Q: What surface of the target, an acyl carrier protein, does this nanobody cover? Here are the starting sequences.

Target: MNDSNLLAEITSIVRQAGRIPNQLVVTAESRMVEDLNIDSLDLVNVVLKVQDHFDVVIDDEDMPNLRRVSDLAAFVAERRGSAAA

Nanobody: QVQLQESGGGLVQAGGSLRLSCAASGHNFSIFAVGWFRQAPGKEREFVGAISVLTGRTSYADSVKDRFTISRDNAKNTVYLEMNNLKPEDTAVYYCAAVDFFKPFGTSPGDYDYWGQGTQVTVSS

Backbone model:
């Protein structure tokens, strides 16, 4: 289980694809819309980059559970665990 | 707060085509999906179709399937309803509606958080 590295990778993707200003702090608890001000277009790009980087699928029904940076990390971790099983 | 503005309505002959637009504006908003509804005089507001801003997946009411197409331009925060082979039964006020990211959406008016003011479409014989 490599959750600390995973969270760091997710955070990097959120900053880059979400076009987060350098001065804005991003934490595991950060809400992508409410705290990081990521708009709809940038949020789509965050999702696409996560899918591509980790080879996972994020569908419309998944999105209600993916509000925070940590939620994305947990989603990816679950999918990698499930895929291995 | 999100504001939605429909445009493109008007009078068109049966068999004709029309494209409606739904432009979203406001500060720091994130819209997950846009739905189109319509209301004919004396009738309840009925679902026409919807599109996910995230996936681009669309769904349509059976009555308009194969005649109507919903598309999006995320860069303009705009969703389109292309209506082809229009029938007099399509005459109605058409509304766009939207739901925030991280909320589920569906085919009921109650599933949507924001509404436009509507645009009239009239299909003549």

A: It covers a hydrophobic patch formed by helices and their connecting loops, including the target's Met32, Val33, Leu43, Val44, Val47 and Met63. Ser40 lies at one edge, and the acidic Asp59 and Asp60 at another. Numbering runs sequentially along each chain, without an antibody numbering scheme. The structures and binding effects described here may be plausible, but all are computed and none is measured.

Q: Each trial mutates the nanobody and is compared with the parent sequence, the best design so far. What does Phe101Val do in CDR3?

A: It is predicted to impair binding. Phe101 rests against the target's Leu43 and Met63, whereas the valine variant has no reliable placement on the target. Valine is also hydrophobic, but probably too short to fill the space the ring occupies.

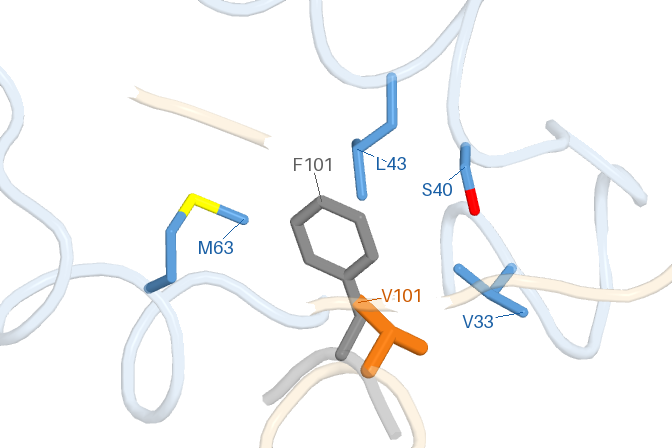
Phe101Val near the target's Leu43 and Met63, with the old side chain gray, the new one orange and target residues blue. These views use one predicted model apiece and draw its polar contacts as dashes; the discussion ignores those that don't recur across predictions.

Q: What about Phe105Pro, in the same loop?

A: This underperforms in silico, and the complex becomes uncertain. Phe105 has no consistent target contact in the parent sequence, so contacts do not explain the result. Proline restricts the backbone and may distort CDR3.

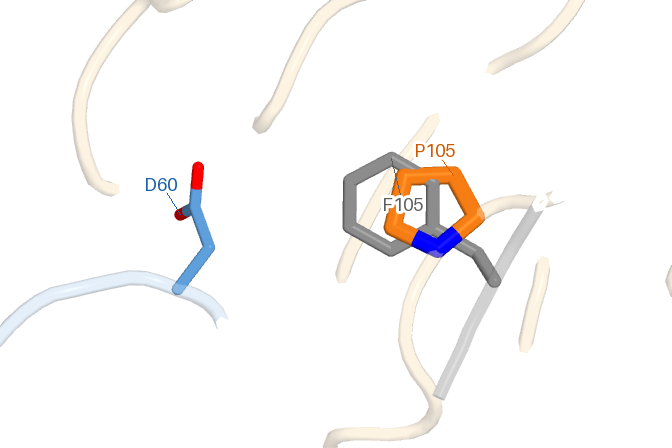
Phe105Pro beside the target's Asp60, with the variant superimposed on the parent's pose.

Q: How does Ser30Asp fare in CDR1?

A: It gives a predicted loss. Ser30 touches the target's Val33, but with aspartate no dependable binding arrangement emerges. A larger, negatively charged side chain may sit poorly near that hydrophobic residue and the target's Asp39.

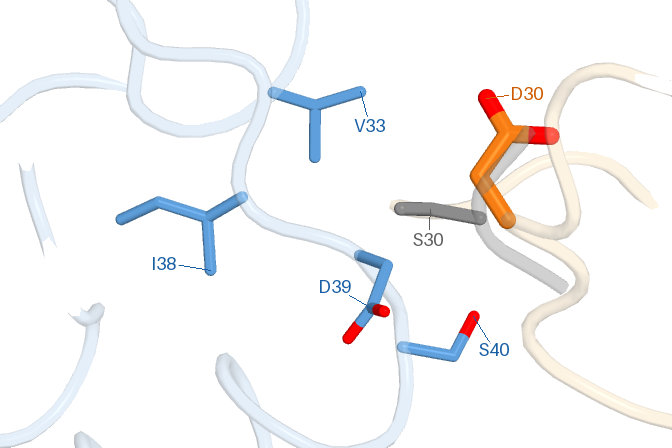
Ser30Asp with the target's Val33, Ile38, Asp39 and Ser40.

Q: And Phe102Trp, in CDR3?

A: Binding is predicted to diminish. Phe102 nestles among the target's Met32, Val33, Leu43, Met63, Leu66 and Arg67. Tryptophan reaches Pro64 and hydrogen-bonds to Glu34, but gives up Met32, Leu43 and Met63, suggesting that the bigger ring cannot settle into the same pocket. The nanobody's Arg57 also loses its salt bridge to Asp59, while keeping the one to Asp60.

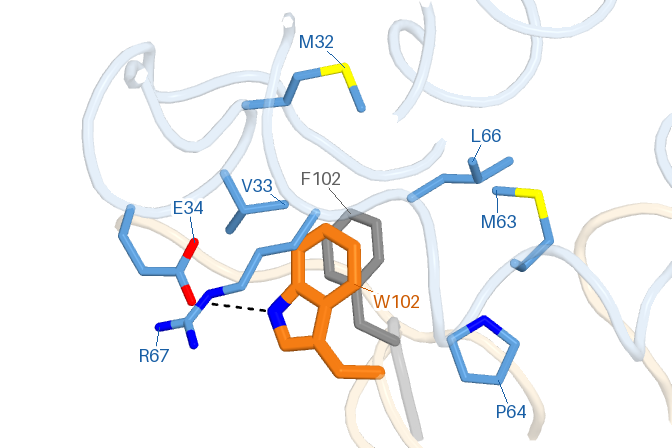
Phe102Trp among the target's Met32, Glu34, Met63, Pro64 and Arg67.

Q: What happens with Phe32Leu in CDR1 and Leu54Tyr in CDR2 together?

A: The pair is predicted to improve binding, and both enter the parent sequence. Tyr54 keeps leucine's contacts with the target's Val44, Val47 and Met63 and extends to Leu48, Ile58 and Asp59. It also hydrogen-bonds to Gln51 and the backbone of Ile58. A ring tipped with a hydroxyl seems well suited to a hydrophobic surface with a polar rim.

Leu32 retains phenylalanine's contact with Met63 but leaves Asp60. Elsewhere in the nanobody, Ser30 gains a hydrogen bond to the Ser40 backbone, Phe105 meets Asp60, and Phe102 loses Met63. Since the mutations come together, neither can take the credit alone.

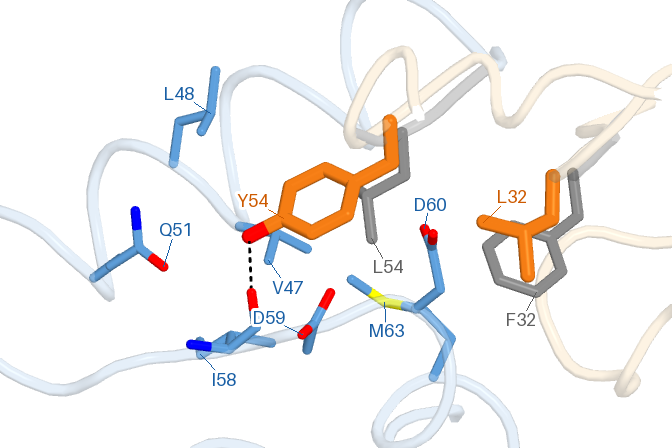
Leu54Tyr and Phe32Leu with the target's Val47, Leu48, Gln51, Ile58, Asp60 and Met63.

Q: What does Ser30Ala do to this new parent sequence?

A: It outperforms the parent in silico and is carried forward. Serine touches the target's Val33 and Ser40 and hydrogen-bonds to the Ser40 backbone, while alanine simply lies against Ser40. The contacts alone do not explain the gain, though a small methyl group may fit this edge more comfortably than a hydroxyl that must shed water.

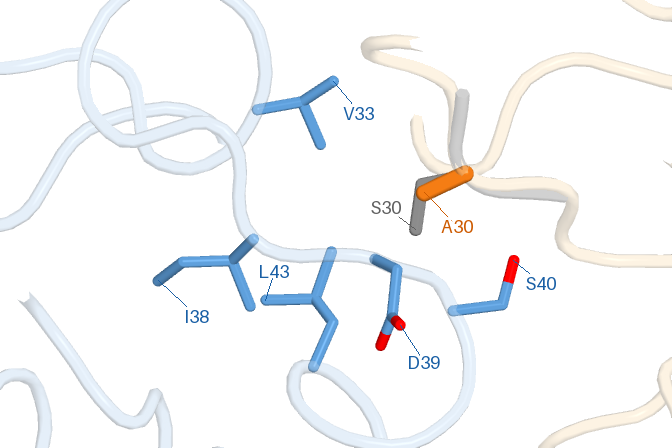
Ser30Ala beside the target's Val33, Asp39 and Ser40.

Q: How about Pro104His in CDR3?

A: This mutation is predicted to boost binding, so it is kept. Proline only grazes the target's Pro64, whereas histidine sits against it, as flat rings often do with proline. The nanobody's Ala30 also picks up Asp39, and Phe102 recovers Met63. The benefit could come from the new contact, a freer loop backbone, or both.

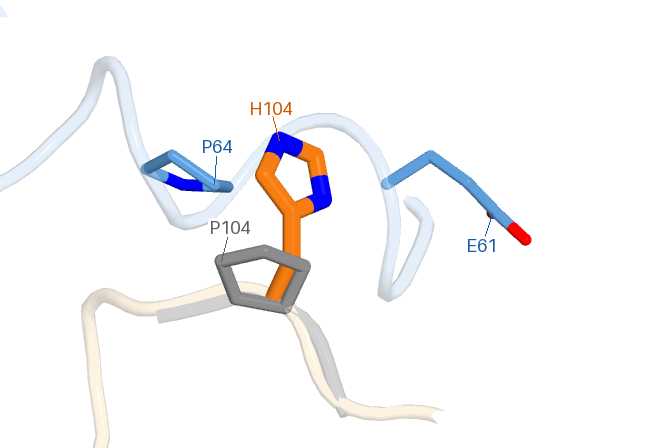
Pro104His near the target's Glu61 and Pro64.

Q: What comes of combining Ala30Gln with Phe105Lys?

A: A large predicted loss. In the parent sequence, Ala30 lies against the target's Asp39 and Ser40, and Phe105 against Asp60. The variant cannot be placed with confidence, even though lysine might seem a natural partner for aspartate. Crowding at position 30 or removal of the ring at 105 could be responsible.

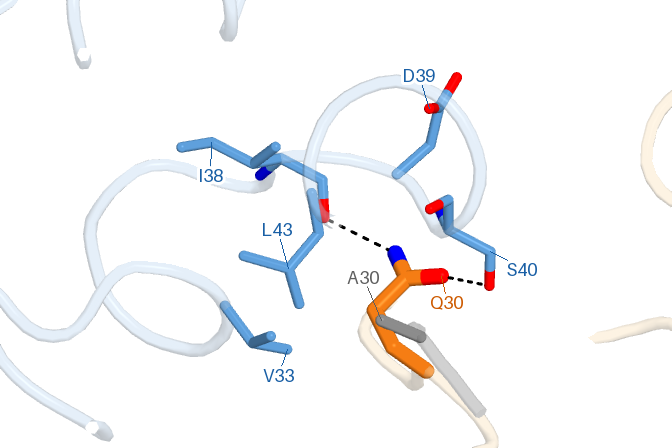
Ala30Gln with the target's Val33, Asp39, Ser40 and Leu43.

Q: What is the effect of Phe102Tyr?

A: It is predicted to impair binding severely. Tyrosine keeps the target's Val33 and Arg67 and meets Glu34, but loses Met32, Leu43, Met63 and Leu66. The backbone hydrogen bond that Phe102 makes to Arg67 in this parent also disappears. The pocket probably has neither room nor a polar partner for the added hydroxyl.

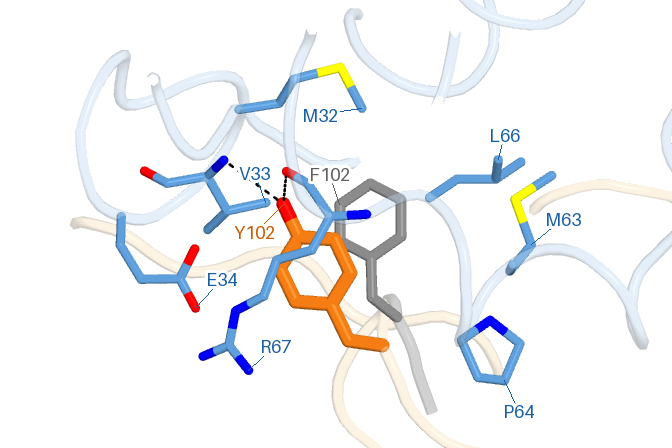
Phe102Tyr among the target's Met32, Val33, Glu34, Met63, Leu66 and Arg67.

Q: And Ser52Ile in CDR2, paired with Phe105Tyr?

A: Together they underperform badly in silico, leaving the binding geometry unresolved. Both original residues meet the target's Asp60, Ser52 through a hydrogen bond and Phe105 through its ring. Isoleucine cannot make that side-chain bond and adds bulk, a plausible cause, but tyrosine's share cannot be separated out.

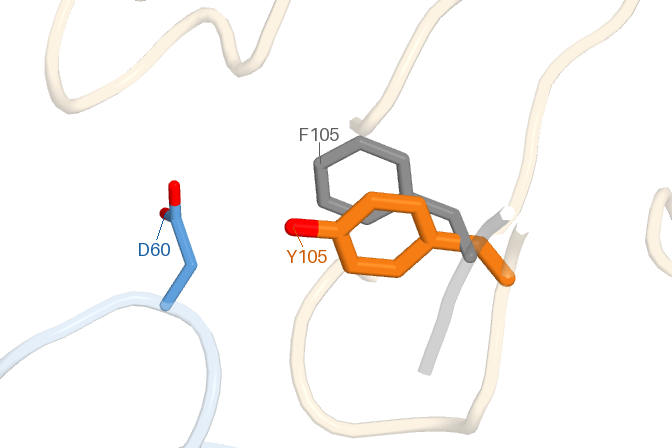
Phe105Tyr beside the target's Asp60, with the variant overlaid on the parent's pose.

Q: How does Phe102Trp behave in the current parent sequence?

A: Here it brings a large predicted loss. Tryptophan holds on to the target's Val33, Leu43, Leu66 and Arg67, but loses Met32, Met63 and the backbone hydrogen bond to Arg67. The nanobody's Ala30 also slips off Asp39. In both backgrounds the larger ring misses the methionines, which points to a poor match in shape.

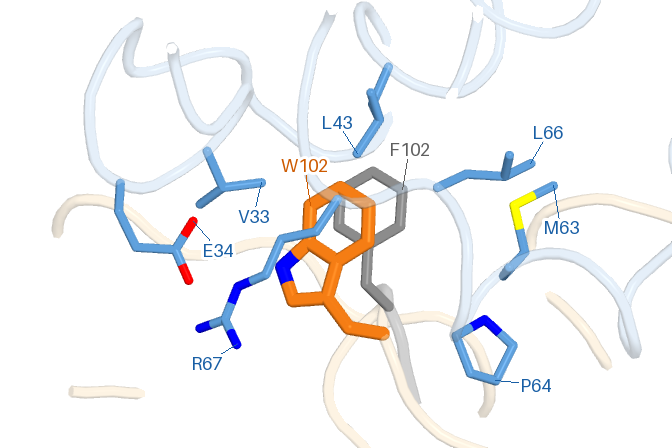
Phe102Trp with the target's Val33, Leu43, Met63, Leu66 and Arg67.

Q: What does Ala30Arg do?

A: It is predicted to diminish binding sharply. Alanine's snug contact with the target's Asp39 and Ser40 gives way to contact with Val33 and Leu43, plus a hydrogen bond from the nanobody's backbone to Ser40. No salt bridge to Asp39 appears, so the long, charged side chain seems to end up beside hydrophobic residues with little compensation.

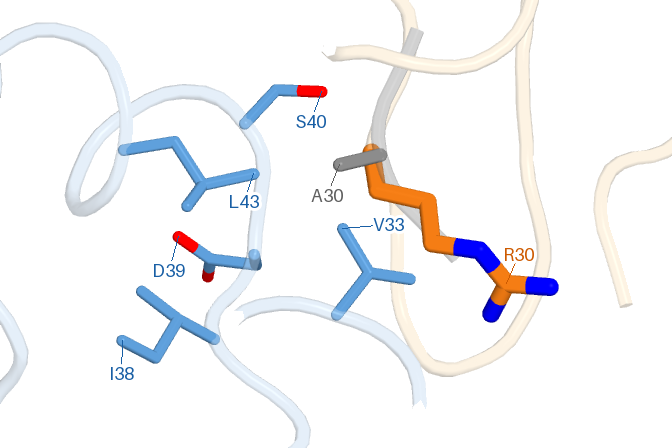
Ala30Arg near the target's Val33, Asp39, Ser40 and Leu43.

Q: And Ala30Leu?

A: Leucine underperforms alanine by a wide margin in silico. It keeps the target's Asp39 and Ser40 and adds Val33, but the nanobody's Phe102 loses Met63. Extra bulk here may nudge the rest of the interface out of place. Taken with aspartate and arginine, this suggests that position 30 has a size limit whatever the charge.

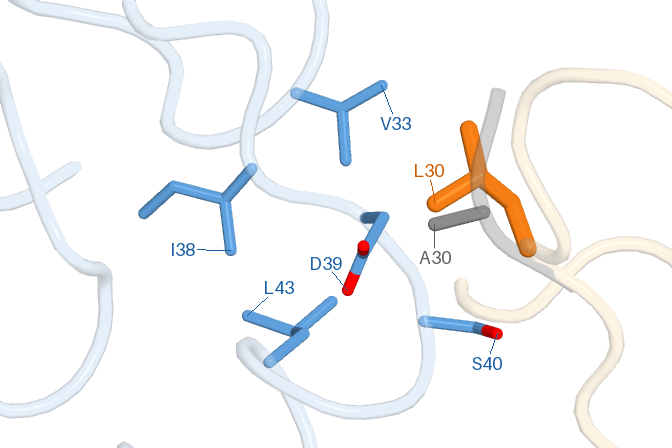
Ala30Leu alongside the target's Val33, Asp39 and Ser40.

Q: What about its neighbor in CDR1, with Phe29Leu?

A: Predicted binding is essentially unchanged, and the parent sequence stays. Phe29 only brushes the target's Val33 and the stretch from Ile38 to Ser40. Leu29 hydrogen-bonds to Ser40 through its backbone, while the nanobody's Ala30 trades Ser40 for Val33. These small shifts appear to cancel out.

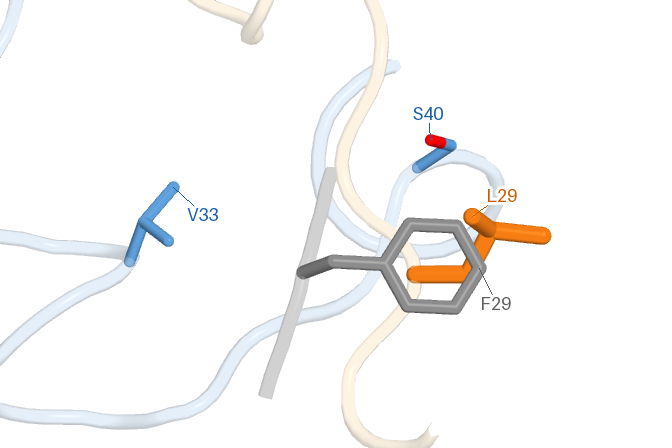
Phe29Leu with the target's Val33 and Ser40.

Q: How does Thr55Pro fare in CDR2?

A: Binding is predicted to be greatly impaired, and no trustworthy complex emerges. Thr55 rests on the target's Asp60 and hydrogen-bonds to it. Proline has neither a hydroxyl nor a backbone NH to offer the carboxylate, and it may also bend the loop that carries Tyr54.

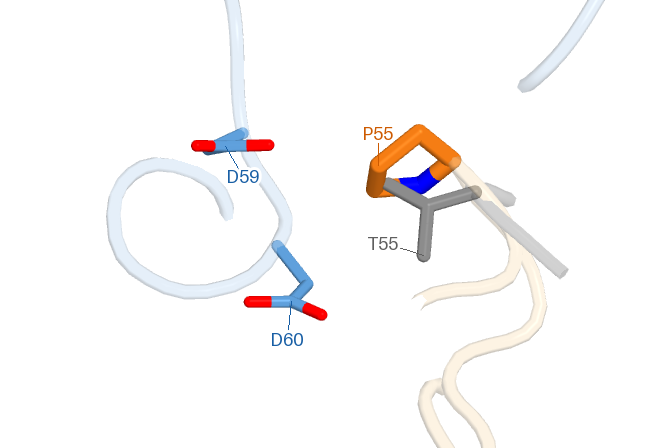
Thr55Pro near the target's Asp59 and Asp60.

Q: What happens when Phe102Val is combined with Phe105Glu?

A: The result is a steep predicted loss, with the nanobody's position left in doubt. Valine would probably underfill the pocket that Phe102 occupies between the target's Met32, Leu43, Met63 and Leu66. Glutamate would put a negative charge where Phe105 meets Asp60. Either could hurt, and this trial does not distinguish them.

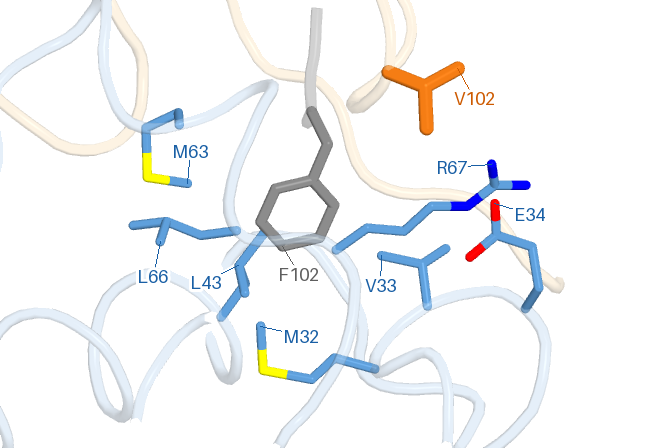
Phe102Val among the target's Met32, Val33, Leu43, Met63 and Leu66.

Q: What is the outcome of His104Arg?

A: It performs about level with the parent sequence in silico, so histidine stays. Arginine preserves the contact with the target's Pro64 and adds a hydrogen bond to the Glu61 backbone. Meanwhile, the nanobody's Ala30 loses Asp39 and Phe102 loses Met63, which may offset the new bond.

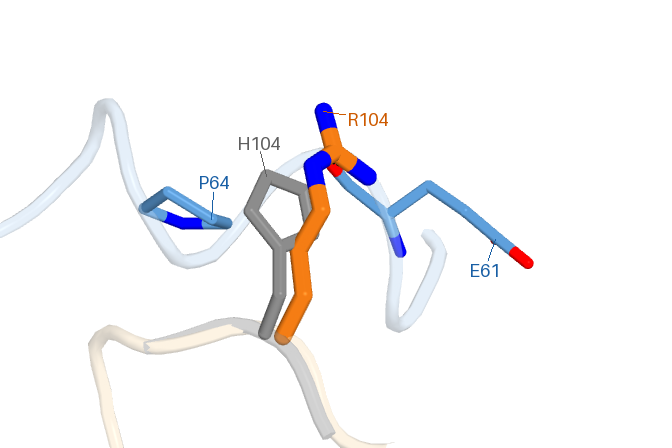
His104Arg beside the target's Glu61 and Pro64.

Q: And Phe101Ile?

A: It is predicted to diminish binding substantially. In this parent, Phe101 touches the target's Leu43, Val44 and Met63, and isoleucine misses Val44. Other nanobody residues loosen too: Ala30 leaves Asp39, Tyr54 leaves Leu48, and Phe102 leaves Met32. As with valine, a smaller branched side chain seems unable to replace the broad ring.

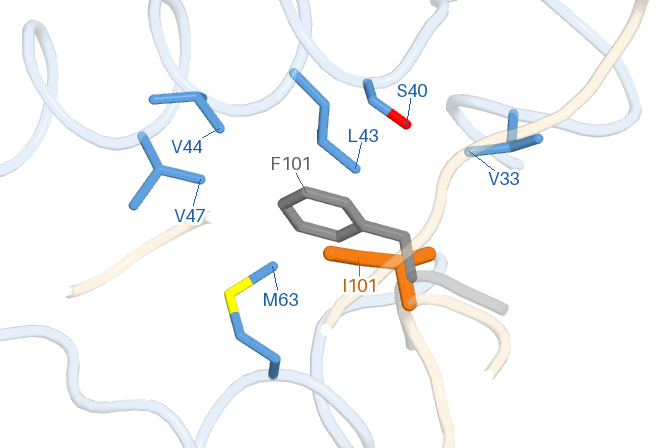
Phe101Ile with the target's Leu43, Val44, Val47 and Met63.

Q: What does Ser52Thr do?

A: It underperforms markedly in silico. Threonine keeps serine's hydrogen bond to the target's Asp60 and also presses against that residue, while the nanobody's Tyr54 and the Thr55 backbone gain contacts there. However, Ala30 loses Asp39, Phe101 loses Val44, and Phe102 loses Met63. The extra methyl group may shift the nanobody around Asp60 at the expense of the hydrophobic patch.

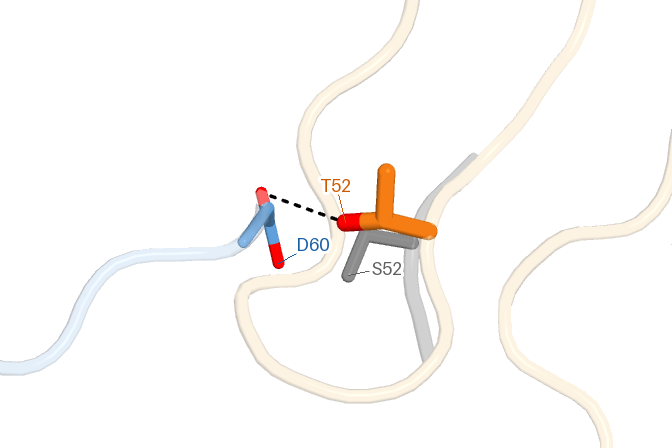
Ser52Thr next to the target's Asp60.

Q: Which design comes out best overall?

A: The one carrying Ser30Ala, Phe32Leu, Leu54Tyr and Pro104His. It is predicted to improve binding greatly over the starting nanobody, and its interface is modelled with confidence.

Final sequence: QVQLQESGGGLVQAGGSLRLSCAASGHNFAILAVGWFRQAPGKEREFVGAISVYTGRTSYADSVKDRFTISRDNAKNTVYLEMNNLKPEDTAVYYCAAVDFFKHFGTSPGDYDYWGQGTQVTVSS

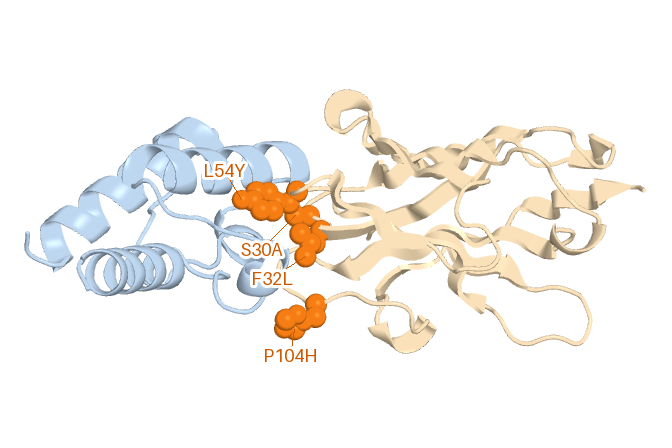
The whole final complex, with the target pale blue, the nanobody pale orange and side chains that differ from the start as orange spheres.

Q: So what does this target want from a binder?

A: The predictions favor phenylalanines at nanobody positions 101 and 102, covering the hydrophobic patch around the target's Leu43 and Met63. Smaller branched residues fare poorly at 101, as do tyrosine and tryptophan at 102. Tyr54, favored together with Leu32, extends the coverage to the target's Leu48 and hydrogen-bonds to Gln51 and the Ile58 backbone.

At the acidic edge, the favored design offers Asp60 the hydroxyls of Ser52 and Thr55, while Arg57 forms salt bridges to Asp59 and Asp60. At the other edge, the nanobody's Ile31 backbone bonds to the target's Ser40, and position 30 does best as a small alanine. Position 104 accepts histidine or arginine against the target's Pro64, and position 29 tolerates leucine.

The predictions argue against bulk or charge at 30, anything larger than serine at 52, and proline at 55 or 105. Phe105 is safest left alone, although most of its replacements come paired with other mutations. A new contact is worth little here if it pulls the central phenylalanines away from the target's hydrophobic patch.